# A nanobody on the helical face of a DUF47 protein

The binder covers two helical stretches and the loop that follows them in a DUF47 family protein from Solirubrobacterales. This surface mixes leucines, alanines and other nonpolar residues with arginines and acidic side chains.

Target sequence: MTNERTQAYGRVVQTLDEIGATKLLPAEQARIRDAADILIFASDLDEVREALRDMGDLAEHLLASGRWLEERVDKLAADLLACGPTAVPAAA

Starting nanobody: QLQLVESGGGLVQAGGSMRLSCAASGTIAFYDTGWHRQAPGKQRELVARIEFKEIDYDDSVKGRFTISRDNTKNTVYLQMNSLKVEDTAVYYCAASRQISPGAKTTDYQYWGQGTQVTVSS

All structures and outcomes here are computed predictions about the interface, not measurements. Numbering is sequential along each chain, with no antibody scheme. Each trial makes substitutions in the incumbent, the best nanobody so far, and is judged against it.

## The first helical stretch and the following loop

Trial 1 is Y31L+F52Y+I99L. Binder Y31 has no steady contact, F52 lies against target L45, V48, L52, G84 and P85, and the I99 backbone hydrogen-bonds to target R49. The variant ranks better and becomes the incumbent. Y52 hydrogen-bonds to the target P85 backbone, while L99 rests on target R49, L52 and R53. Either the added hydroxyl or the new packing could contribute.

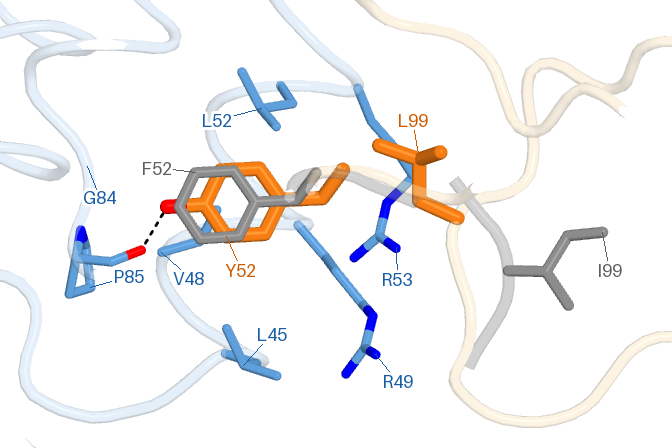
F52Y and I99L near target R49, L52 and P85, with old side chains gray, new ones orange and target residues blue. Only one of the repeated predictions is pictured each time, with dashes for its possible hydrogen bonds; the discussion ignores those that don't recur across predictions.

Trial 2, Q98D+S100G+T106E, alters CDR3 residues whose only contact is S100 grazing target R49. It ranks far worse. No reliable pose emerges, leaving the cause open.

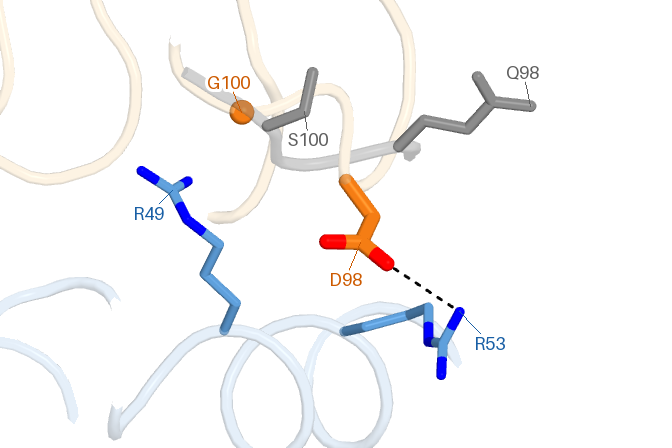
Q98D and S100G beside target R49 and R53.

Trial 3 is T27R+K53Y+L99W+Y110V. Binder T27 meets target V73 and D74, K53 bonds to the target G84 backbone, L99 lies along the first helix, and Y110 has no steady partner. Binding becomes far less likely, by the model. The complex is uncertain, though larger side chains at three contact sites may crowd it.

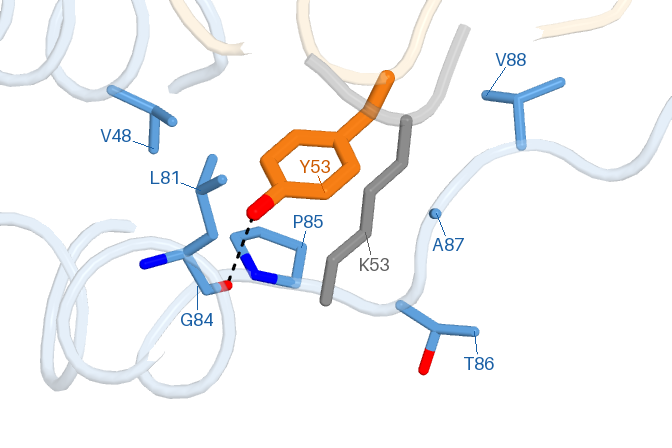
K53Y beside the target loop from G84 to V88.

## The charged edge and CDR3

Trial 4 makes E54V+R97K+S100G. Binder E54 touches target L45, R97 forms salt bridges with target D57 and E60, and S100 brushes target R49. The ranking hardly moves, and the incumbent stays. V54 reaches target L45 and A87, K97 pairs only with target D57, and binder Q98 takes over several contacts from L99, so gains and losses may cancel.

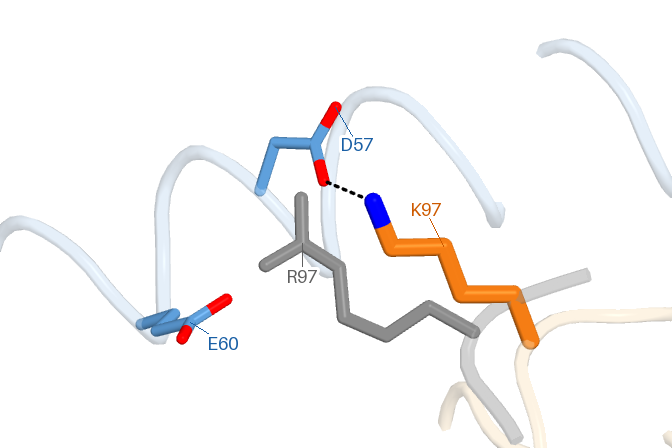
R97K opposite target D57 and E60.

Trial 5 isolates E54V, next to target L45. It ranks about the same and is not kept. Valine touches the same leucine, suggesting that this contact needs no charge.

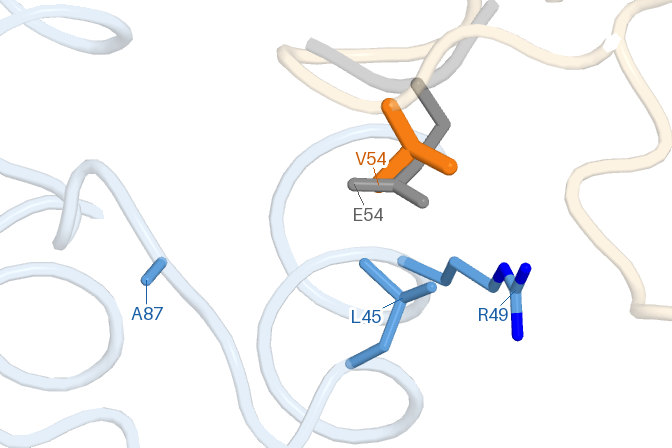
E54V with target L45, R49 and A87.

Trial 6, E54V+R97K+S100G+A103Y, repeats trial 4 and also replaces an alanine lacking steady contact. The set is predicted to stabilize the complex, and all four substitutions carry forward. K97 now pairs with target E60, and binder R49 comes near the like-charged target R49. Comparison with trial 4 points to Y103 in this background, but it has no steady partner either, so the contacts do not explain the gain.

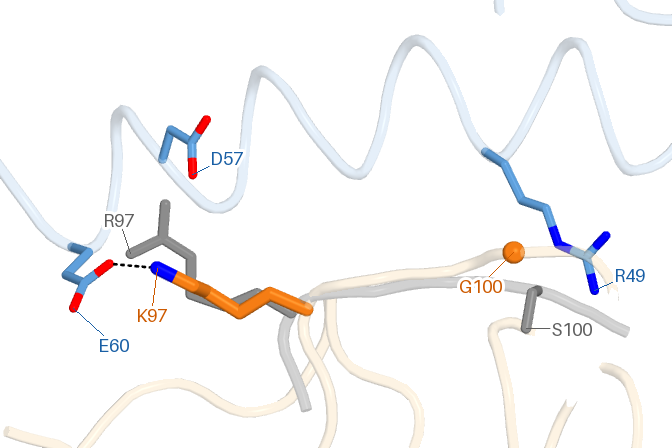
R97K and S100G with target R49, D57 and E60.

Trial 7 is T33V+Q98D+P101R+G102A. Of these binder residues, only Q98 engages the target, through a backbone hydrogen bond to R53. The prediction is essentially unchanged, and the incumbent stands. None of the new residues makes steady contact, which suggests that this bond is dispensable.

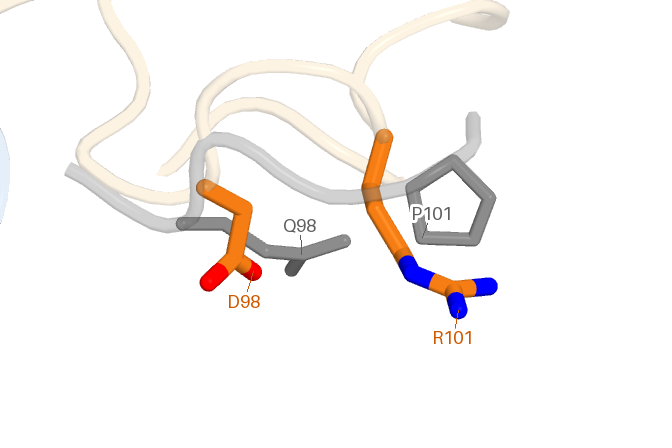
P101R and Q98D, with the old binder laid onto the new pose and no target residue close enough to draw.

## Between the helices and around them

Trial 8, F30I, changes the CDR1 ring lying among target L52, M55, G56, A59, A77, L80 and L81. It is expected to hurt greatly. Isoleucine retains only target L52, M55 and A77. The small glycine and alanines probably leave a hollow that a flat ring fills and a shorter, branched side chain cannot.

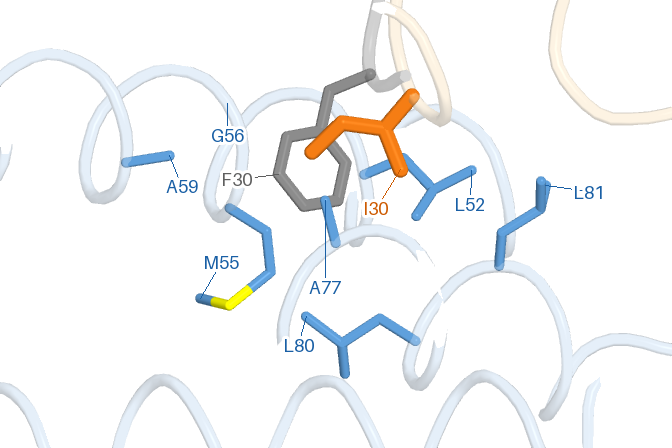
F30I amid target L52, M55, G56, A77 and L81.

Trial 9 rewrites part of CDR3 with G100S+P101A+G102S+Y103R, where only G100 grazes target R49. It ranks worse. S100 settles against that arginine, but binder L99 loses its hold on target R53, perhaps because the loop changes shape.

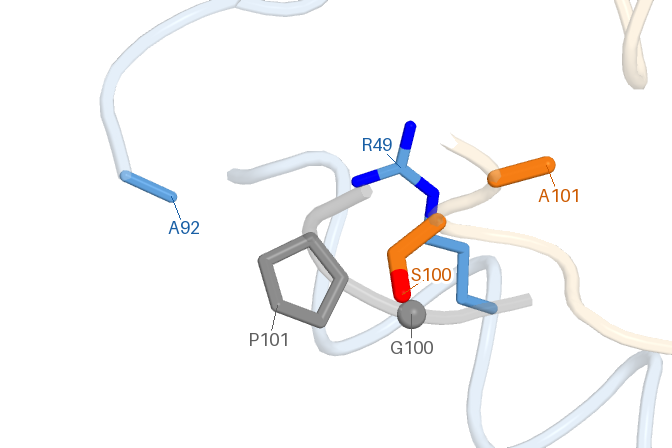
G100S and P101A with target R49 and A92.

Trial 10 is A29L+Y52F+D56N+K97V. Binder A29 touches target L81, Y52 bonds to the target P85 backbone, K97 pairs with target E60, and D56 has no steady contact. The model finds binding far less likely and offers no dependable pose. Removing both a hydroxyl and a positive charge may contribute, as may the bulk of L29.

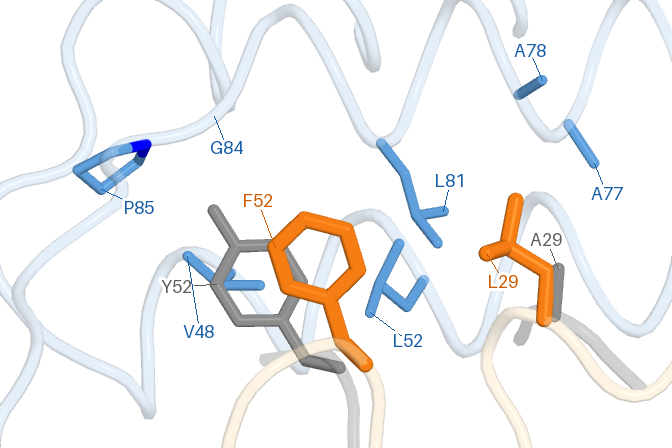
Y52F and A29L, laid onto the earlier pose, near target L52, L81 and P85.

Trial 11 combines F30L+Y52I+K53Y+Q98Y. Binder F30 fills the hollow, Y52 spans target V48, L52 and the loop, K53 bonds to the backbones of target L81 and G84, and Q98 bonds to target R53. The result ranks far worse. Y53 gains broad contact, including a backbone bond with target V88, but L30 reaches only target M55 and A77, and I52 loses the loop. The new packing apparently cannot offset the losses.

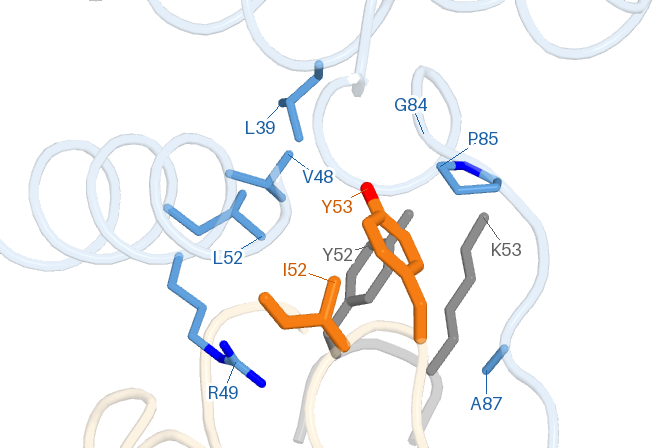
K53Y and Y52I with target L39, V48, L52 and P85.

## Target R49 and the neighbouring nonpolar surface

Trial 12, T105P, changes a CDR3 residue with no steady target contact. It is expected to help and joins the incumbent. Proline makes no steady contact either, but binder Y103 now hydrogen-bonds to target R49. By restricting the backbone, proline may favor a loop shape that presents the tyrosine.

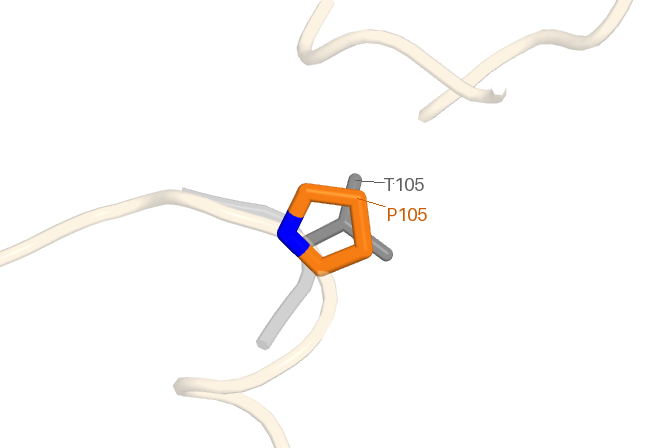
T105P, with no target residue close enough to draw.

Trial 13 is G26A+E51D+L99F+Y103D. Binder G26 skims target E70, while E51, L99 and Y103 all engage target R49, E51 through a salt bridge. Strong destabilization is predicted. D51 keeps the bridge but not the packing, F99 loses target R53, and D103 has no steady partner. A looser fit around the arginines is a plausible cause, though CDR1 also loses contacts.

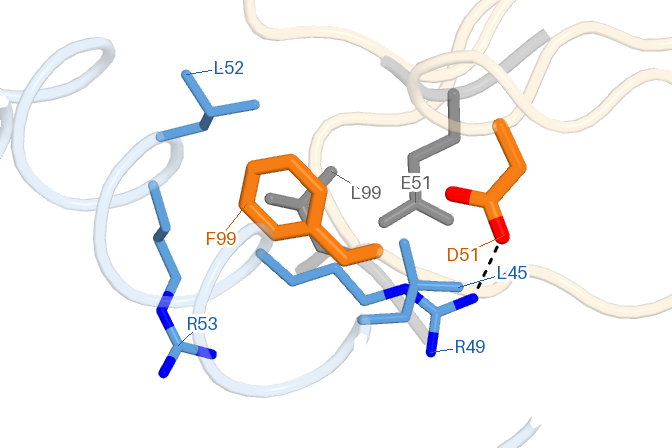
L99F and E51D against target R49, L52 and R53.

Trial 14 applies F30L alone to the ring between the helices. It ranks far worse. Leucine touches only target M55 and A77; as with isoleucine, nonpolar character seems insufficient without the ring's reach and shape.

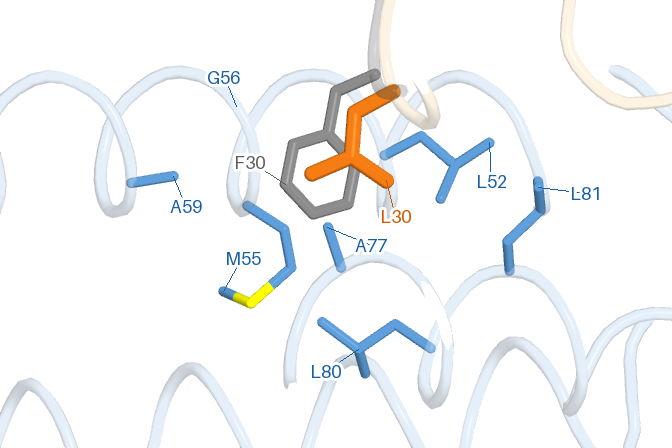
F30L amid target M55, A59, A77 and L80.

Trial 15 makes I55A+K97R+G100S+Y103R. Binder I55 has no steady contact, K97 pairs with target E60, G100 brushes target R49, and Y103 bonds to it. The set is expected to hurt substantially. R97 keeps the salt bridge and S100 bonds to target R49, but R103 loses that partner. Charge repulsion or lost internal support from I55 could be responsible.

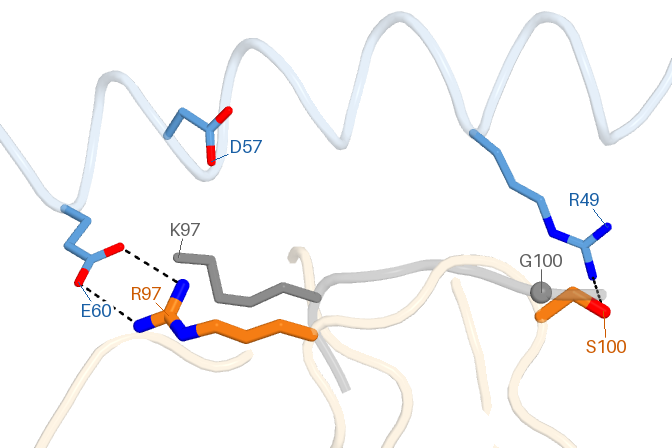
K97R and G100S with target R49, D57 and E60.

## Where the three CDRs meet the target

Trial 16, F30G+K97S+Q98N, replaces residues contacting the target's hollow, E60 and R53, respectively. By the model, binding is far less likely. No trustworthy pose results, plausibly because both the ring and the charge are gone.

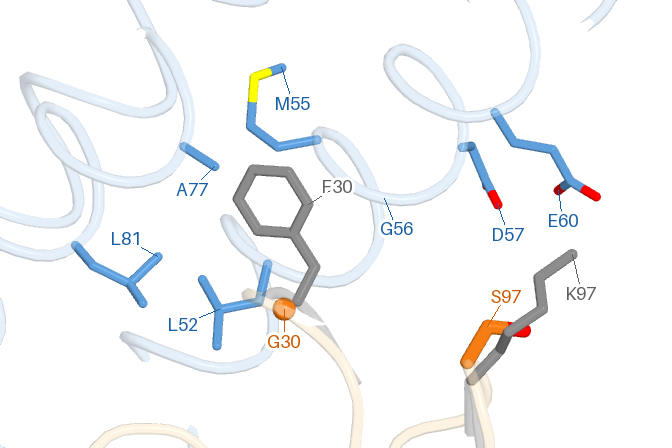
F30G and K97S, laid onto the earlier pose, near target M55, E60 and A77.

Trial 17 is Y52L. The tyrosine lies against target V48, L52 and V88 and hydrogen-bonds to the backbones of target G84 and P85. The substitution is predicted to destabilize the complex severely. The pose is uncertain, but leucine lacks the ring and hydroxyl that seem to bridge helix and loop.

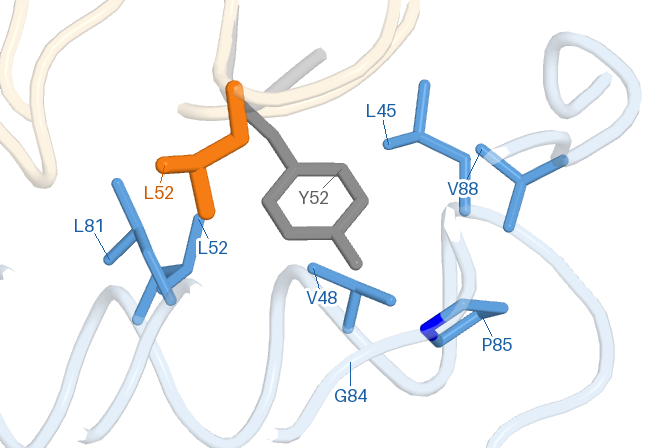
Y52L, laid onto the earlier pose, near target V48, L52 and P85.

Trial 18 is Y52F+K53G+L99I+Y103A. Binder Y52 and K53 hold the target loop, L99 lies along the first helix, and Y103 bonds to target R49. The variant ranks worse. F52 still packs against the helix but loses the loop, G53 makes a backbone bond with target V88, I99 only skims the arginines, and A103 has no steady contact. These losses probably add up, though none is isolated.

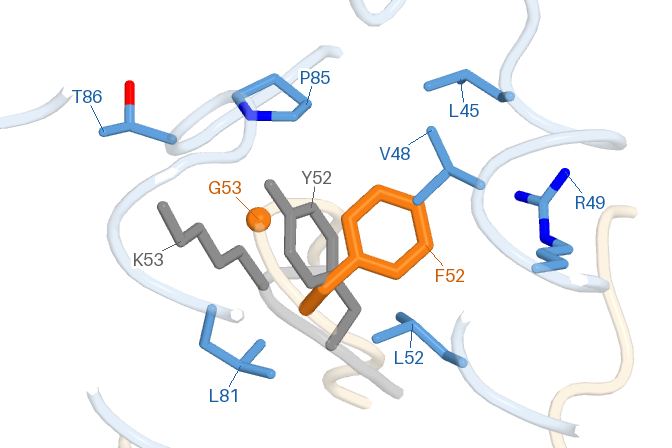
Y52F and K53G with target V48, L52, P85 and T86.

Trial 19, F30V+V54A+L99V+Y103Q, shrinks residues touching the target's hollow, L45, first helix and R49, respectively. It ranks far worse. The model cannot place the binder reliably, possibly because too much packing is removed.

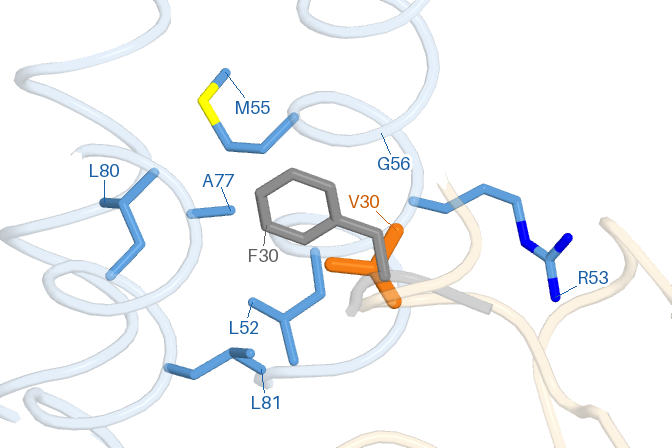
F30V with target L52, M55, A77 and L81.

## What the surface favors

The best design comes from trial 12 and ranks far better than the start, with a confidently predicted interface. It carries Y31L+F52Y+E54V+R97K+I99L+S100G+A103Y+T105P.

Final nanobody: QLQLVESGGGLVQAGGSMRLSCAASGTIAFLDTGWHRQAPGKQRELVARIEYKVIDYDDSVKGRFTISRDNTKNTVYLQMNSLKVEDTAVYYCAASKQLGPGYKPTDYQYWGQGTQVTVSS

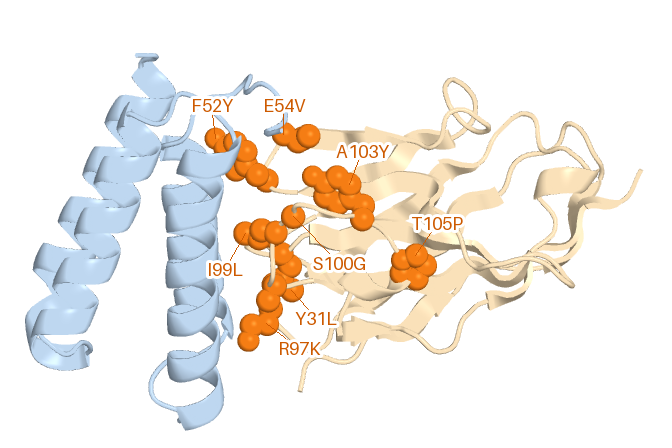
The final complex, with the target pale blue, the binder pale orange and side chains that differ from the start as orange spheres.

The predictions most clearly favor two aromatic anchors on the binder: F30 between the helices, and Y52, whose ring meets a helix while it hydrogen-bonds to the target loop. They also favor P105 in CDR3, together with a Y103 that reaches target R49.

With less direct evidence, they favor binder L99 along the first helix, an acidic E51 facing target R49, a positive residue at 97 facing target D57 or E60, and hydrogen bonds from binder T27 and K53. Binder position 54 accepts glutamate or valine. The main thing to avoid is exchanging either aromatic anchor for a smaller aliphatic side chain, and combinations that replace L99 or Y103 also consistently rank worse.